Q: The target is a YkgJ family cysteine cluster protein from Enterobacterales: MSLSDYLVADRQCNECNVCCINLRIENPALTKKADVRCPYLSNQTGCSIYDQRPDVCRTWYCGWRVMPFLRDDMRPDRSKILIKQDETGFVFQPLRSENMNNLTHENVLEAIGSLVSNGIEVKTSIPTRPGYCNAMMNINEHIKVAVDNLDLQAARQVMRNVIFHSRHSQTLPEHD

The starting design is a 72-residue minibinder: LTLEDLERVFAVLKAMAYEHHRLLKQGTRIYGSDGRPPNPFAREGETDEEFERRMEAQERRFERILERRRRQ

Computed backbone of the complex, before any changes:
């Protein structure tokens, strides 16, 4: 089963082009740095080569496209959070440094809580400094008590702490 | 999350892992702003047998989560 078999039927990217800009891709058909507009992205139709997209673009989808229990306002261009999948769980990534505090918004914390309460791994990917990779942190142990107590304010404070410590972490330079 | 939602989540995670393994063997890499693949367990040089053993361990973990929910 390919990931496309799990697309939520009523969800389309429409105006959202977040992954076309945010992701770094290394592929013979497309080499693109992170946070650089894809050269095939047009204002009218989104991807100008949609039916001829490289294999990776046809087989990778953000978490919002494949998880029907997420609210519609979790579309990445609205929440400013890109949700990525890995084999054990999900990564929540603010699009830019000014979006880090969006991780504390109710819609985002609700999504995180739903996953954590069911034992699903959640990580954050937080911007550090220009030219350097985001810091990754598994947050399950940090936020679990707040989630188990259904305590939104405690969860929000845990997330503020996660953001503070992550953004000051040492990370590798952002390059090939 | 309903039980159906959880089953879908695990199916999605499995599908992504298989896709990343396939893409990596073809020389395709996709990274986030953290400099790592969206699946941090995609491993260059991993044989198909090693990958399948790793996926079996993850499936056992997911099945334990699902069984706990079914008892509820």

Where do they meet?

A: The binder's first helix lies along target L3, Y6, W60, V66, F90 and I120. A short strand pairs with target R24 and E26, the following loop reaches K84 and N134, and the second helix touches E87 and N118. All structures and binding outcomes here are computed, not measured.

Q: Trial 1 mutates the starting binder, our initial reference, with F41L and M55D. F41 rests against target E87, while M55 has no steady partner. What happens?

A: Predicted binding is about the same, so the reference stays. L41 lies against target Q85 and D86, and D55 makes no lasting contact either.

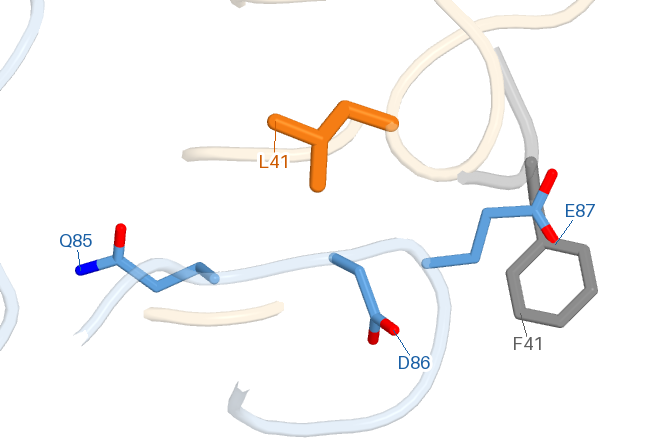
F41L near target Q85, D86 and E87, with the old binder overlaid on the new pose, the old side chain gray, the new orange and target residues blue. These views use one predicted model apiece and draw its polar contacts as dashes; the text follows the consensus of the predictions, so the two can differ.

Q: Trial 2 makes A15L and M16F. A15 grazes target M1, L3 and Y6, and M16 packs against L3, W60 and Q85.

A: Predicted binding is stronger, and this becomes the reference. L15 packs against target Y6, while F16 keeps methionine's partners. The larger side chains probably cover this mostly nonpolar surface better, though their contributions cannot be separated.

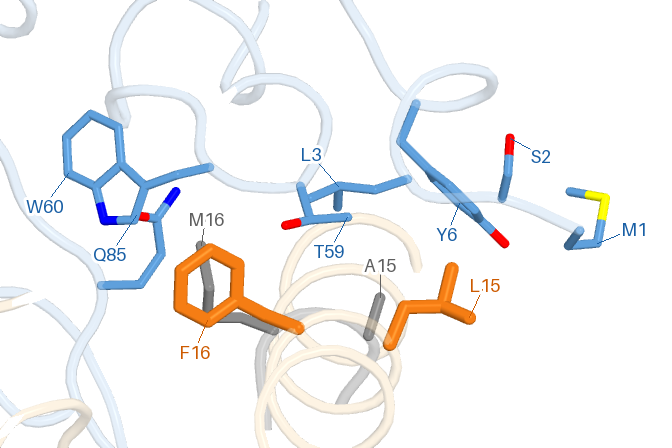
A15L and M16F with target L3, Y6, W60 and Q85.

Q: Trial 3 tries S33R and D34E. S33 hydrogen-bonds to target Q93, and D34 forms a salt bridge with K84 and touches N134.

A: The pair strengthens predicted binding and is carried forward. R33 forms salt bridges with target D35 and E174. E34 keeps the K84 bridge, hydrogen-bonds to S125 and touches M136. Long side chains of complementary charge seem to suit this loop.

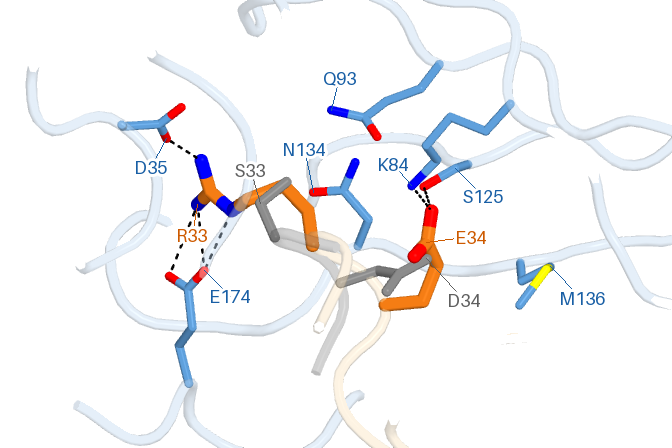
S33R and D34E with target D35, K84, S125, M136 and E174.

Q: What about I30F and R33H in trial 4? I30 touches target V56, and R33 bridges to D35 and E174.

A: Predicted binding is weaker, so neither is kept. F30 reaches target L23, I25, V56 and W60, but H33 offers only hydrogen bonds in place of the salt bridges. Losing the positive charge may outweigh the added packing.

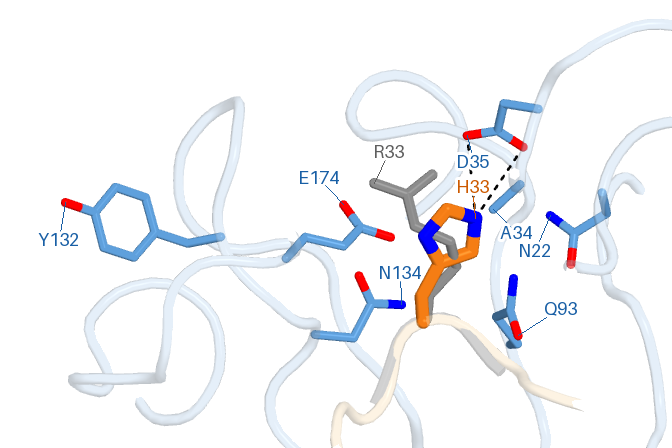
R33H with target D35, N134 and E174.

Q: Trial 5 brings R8K and T28S. R8 touches target Y6 and P68 and hydrogen-bonds to the backbone of Y6 and V66. T28 hydrogen-bonds to N27 and touches V56.

A: Stronger predicted binding makes this the new reference. K8 keeps only target Y6, and S28 only N27, which hardly explains the gain. Nearby, binder R29 gains a salt bridge with target E26, and binder I30 adds packing against L23 and I25, so the strand may sit better.

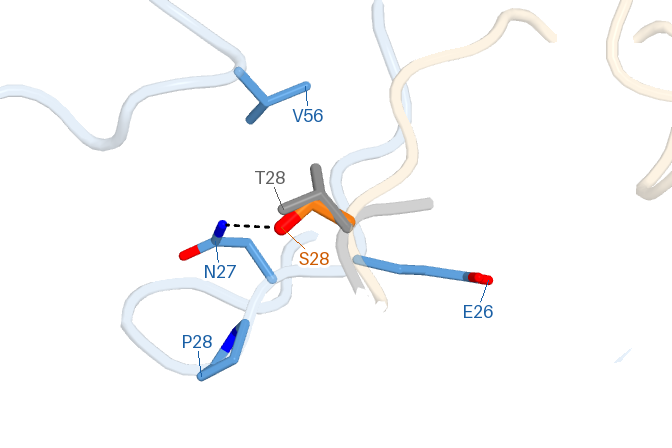
T28S with target E26, N27, P28 and V56.

Q: Trial 6 is L6R with L13S. L6 contacts target I120, and L13 lies against Q85, G89 and F90.

A: Predicted binding is much weaker, and the reference stands. R6 hydrogen-bonds to the backbone of target N118 but leaves I120, while S13 only brushes Q85, D86 and E87. Giving up two hydrophobic anchors is the likely cost.

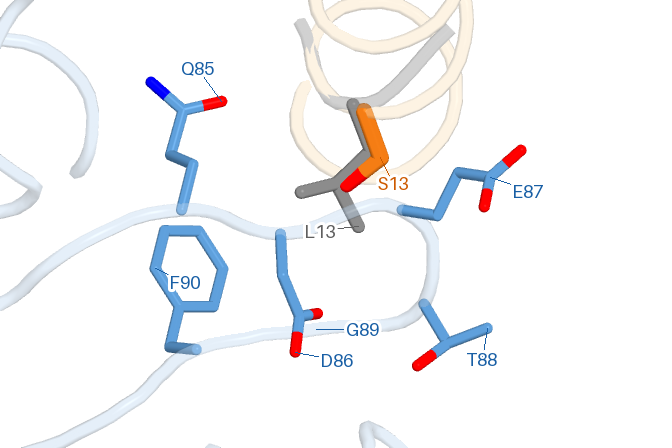
L13S with target Q85 through F90.

Q: Trial 7 pairs L6E with V12F. L6 sits against target I120, and V12 against Y6 and V66.

A: This pair is dropped, with far weaker predicted binding. E6 scarcely reaches target N118, while F12 adds L3, Y61 and Q85. Both charged replacements for binder L6 lose I120, suggesting a need for nonpolar packing there. The new ring may also crowd binder F16, which loses target Y61.

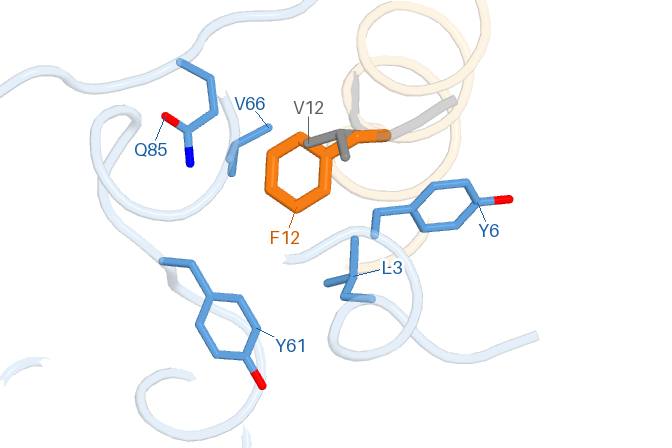
V12F with target L3, Y6, Y61, V66 and Q85.

Q: In trial 8, the mutations are L1K and R29E. L1 touches target F69, S114 and N118. R29 holds E26 through both a backbone hydrogen bond and a salt bridge.

A: They weaken predicted binding and are set aside. K1 finds no steady partner, and E29 keeps only the backbone bond. Either the lost packing or placing an acid beside target E26 could be responsible.

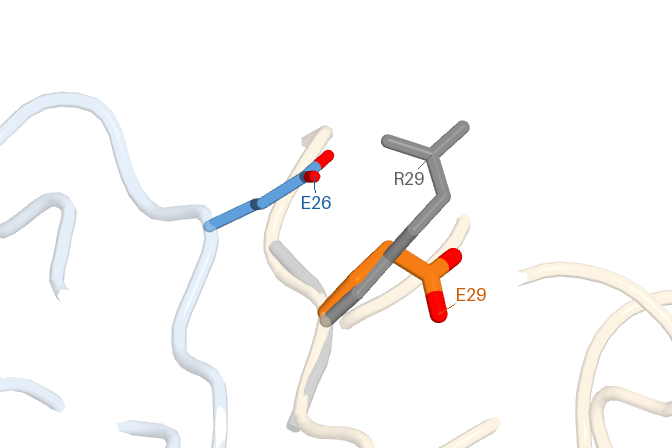
R29E with target E26.

Q: How do H20N and E34G fare in trial 9? H20 hydrogen-bonds to the backbone of target T59, and E34 engages K84, S125 and M136.

A: Predicted binding becomes much weaker, so the reference holds. N20 has no lasting contact, and G34 just skims target C133 and N134. Two polar attachments disappear, and glycine may also loosen the loop.

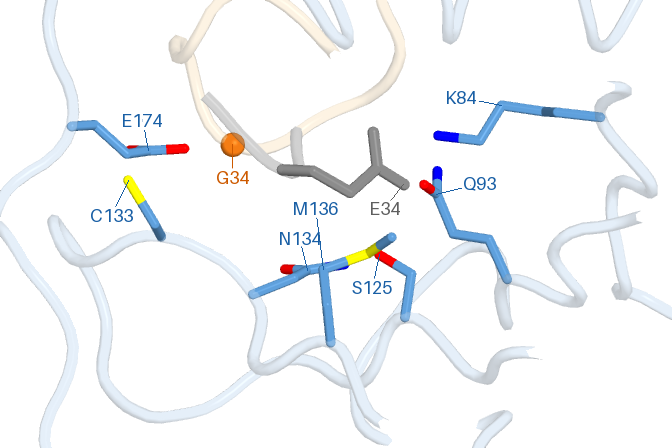
E34G with target K84, S125, C133, N134 and M136.

Q: Trial 10 combines Y31R and E34W. Y31 packs against and hydrogen-bonds to target R24 and E26, and E34 bridges to K84.

A: Predicted binding is far weaker, and both are discarded. R31 keeps the backbone pairing and gains a bridge to target E26, but puts positive charge next to R24. W34 covers target K84, V91, S125 and M136 without the salt bridge or hydrogen bond. Bulk seems a poor substitute for matching charge.

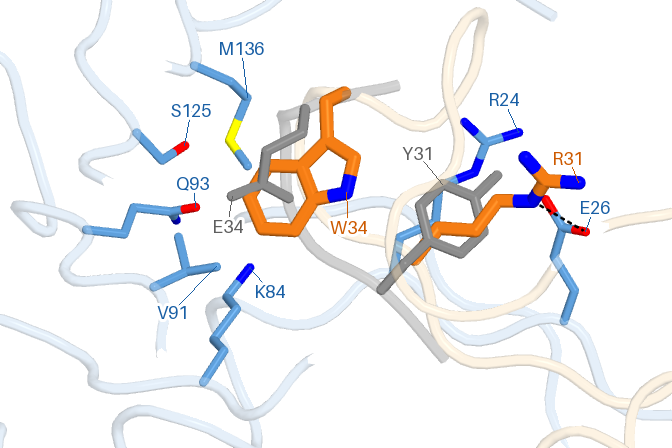
Y31R and E34W with target R24, E26, K84, V91, S125 and M136.

Q: Trial 11 tests L13W and F16L. L13 meets target Q85, G89 and F90, and F16 meets L3, W60, Y61 and Q85.

A: The reference remains, since predicted binding is weaker. W13 hydrogen-bonds to the backbone of target D86 and E87 but loses G89 and F90. L16 touches just L3 and T59. Both leave aromatic partners behind, which may account for the decline.

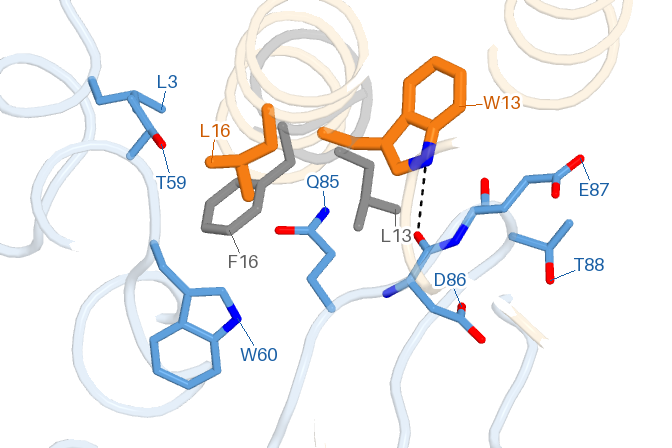
L13W and F16L with target L3, T59, W60, Q85, D86 and E87.

Q: Trial 12 makes F16H and Q58N. F16 has those same partners, and Q58 touches target T88.

A: Predicted binding is essentially unchanged, and so is the reference. H16 retains target L3 and Q85, N58 retains T88, and binder F62 also reaches T88. Contact with W60 and Y61 is therefore not clearly essential at position 16. A flat ring may be enough.

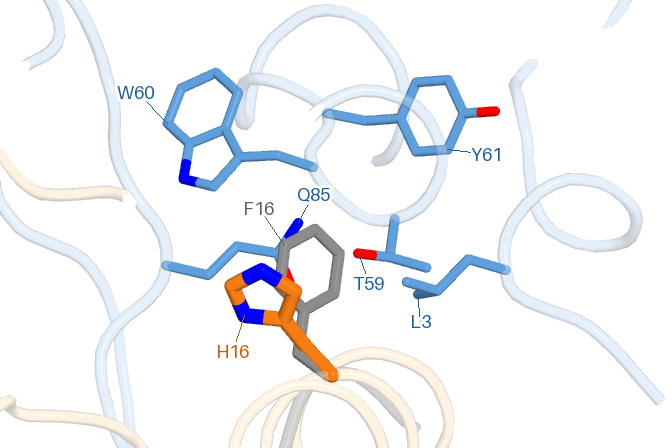
F16H with target L3, W60, Y61 and Q85.

Q: Trial 13 restores two starting residues with F16M and R33S. F16 spans target L3, W60, Y61 and Q85, while R33 bridges to D35 and E174.

A: The result is weaker predicted binding, so neither is adopted. M16 loses target Y61, and S33 keeps only the backbone bond to N134. Since histidine at 16 is tolerated without Y61, the missing salt bridges are a plausible cause, though this trial cannot isolate them.

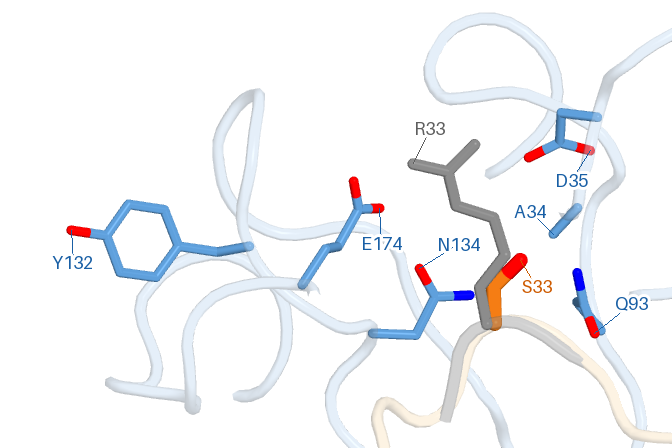
R33S with target A34, D35, N134 and E174.

Q: And L13F with R33L in trial 14? L13 packs against target Q85, G89 and F90, and R33 touches A34 and N134 besides making its bridges.

A: Predicted binding is weaker than for the reference, which stays. F13 keeps leucine's partners, while L33 holds only target N134. That points toward the lost charge, as with histidine and serine at 33, though the larger F13 could contribute.

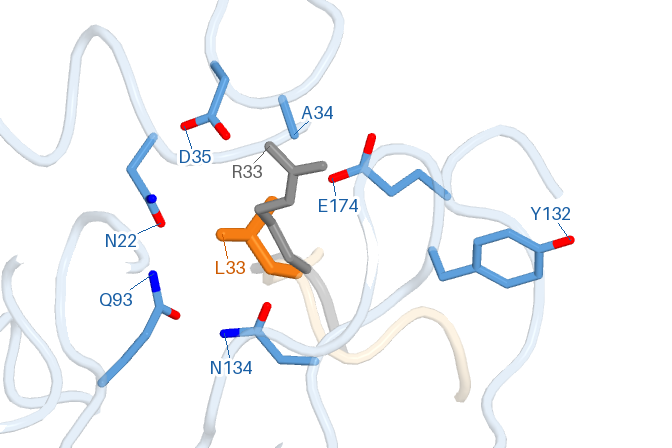
R33L with target A34, D35, N134 and E174.

Q: Trial 15 introduces F10Y and L15F. F10 rests on target I120, and L15 on L3 and Y6.

A: Much weaker predicted binding leaves the reference in place. Y10 still touches target I120 and F15 adds S2, so their own contacts explain little. Binder F16 loses target W60 and Y61, hinting that the extra bulk shifts the helix.

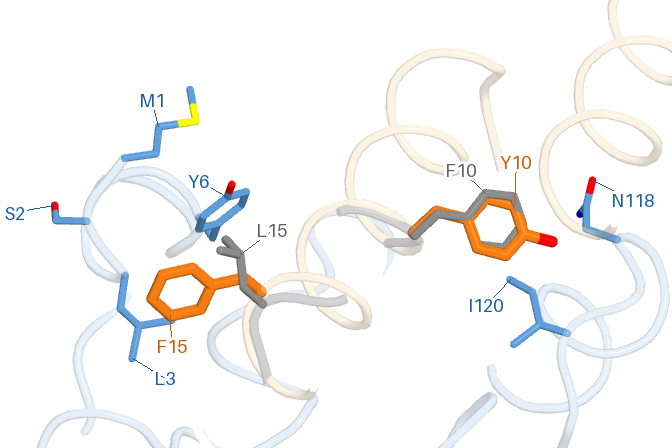
F10Y and L15F with target S2, L3, Y6 and I120.

Q: Trial 16 has V9I and E34R. V9 contacts target F90, and E34 binds K84, S125 and M136 in the model.

A: Predicted binding comes out weaker, and the pair is not kept. I9 adds target M67 and I120, while R34 trades its former partners for a bridge to E174. Like glycine and tryptophan, arginine gives up the K84 salt bridge, which probably matters.

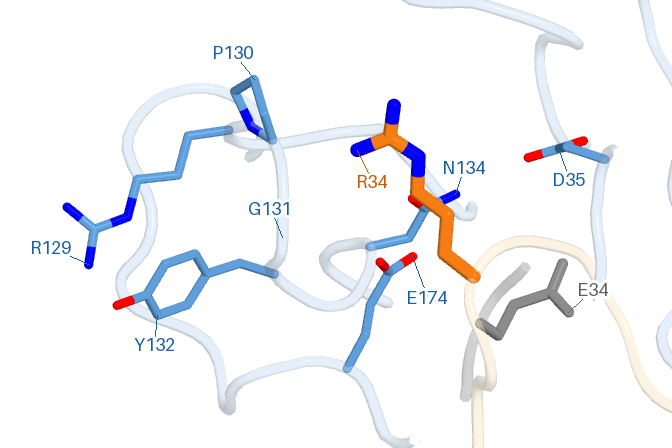
E34R near target D35, N134 and E174, with the old binder overlaid on the new pose.

Q: Which design is best overall?

A: The one from trial 5, carrying R8K, A15L, M16F, T28S, S33R and D34E. Its predicted binding is far stronger than the starting design's, and its interface is modelled with confidence.

Its sequence is: LTLEDLEKVFAVLKLFAYEHHRLLKQGSRIYGREGRPPNPFAREGETDEEFERRMEAQERRFERILERRRRQ

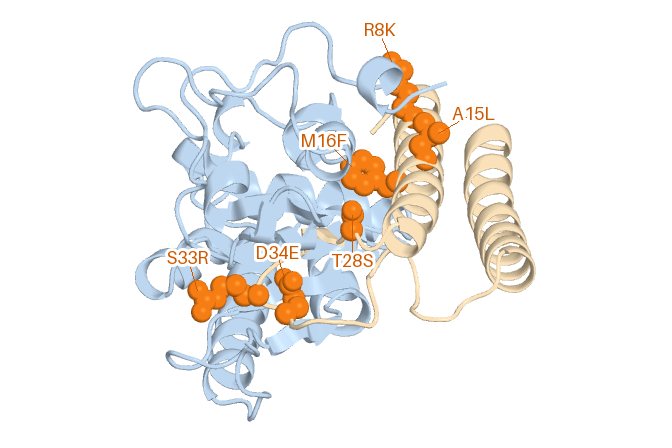
The final complex, with the target pale blue, the binder pale orange and side chains that differ from the start as orange spheres.

Q: What does this target want from a binder?

A: Mutations come in pairs, so preferences at single positions are inferences. On the first helix, the predictions favor hydrophobic packing: binder L1 against target F69, L6 and F10 against I120, L13 against F90, and L15 against L3 and Y6. Position 16 suits a ring beside target L3 and Q85, and binder H20 supplies a hydrogen bond to T59.

Along the strand and loop, they favor backbone pairing and matched charges: binder R29 with target E26, Y31 across R24 and E26, R33 with D35 and E174, and E34 with K84. Lysine at 8 and serine at 28 are favored together, for less clear reasons.

The predictions argue against charge at binder positions 1 and 6, serine at 13, an acid at 29, arginine at 31, and removing the charges at 33 and 34. Extra aromatic bulk at 12, 13, 15 or 30 also accompanies weaker predicted binding, even where it adds contacts.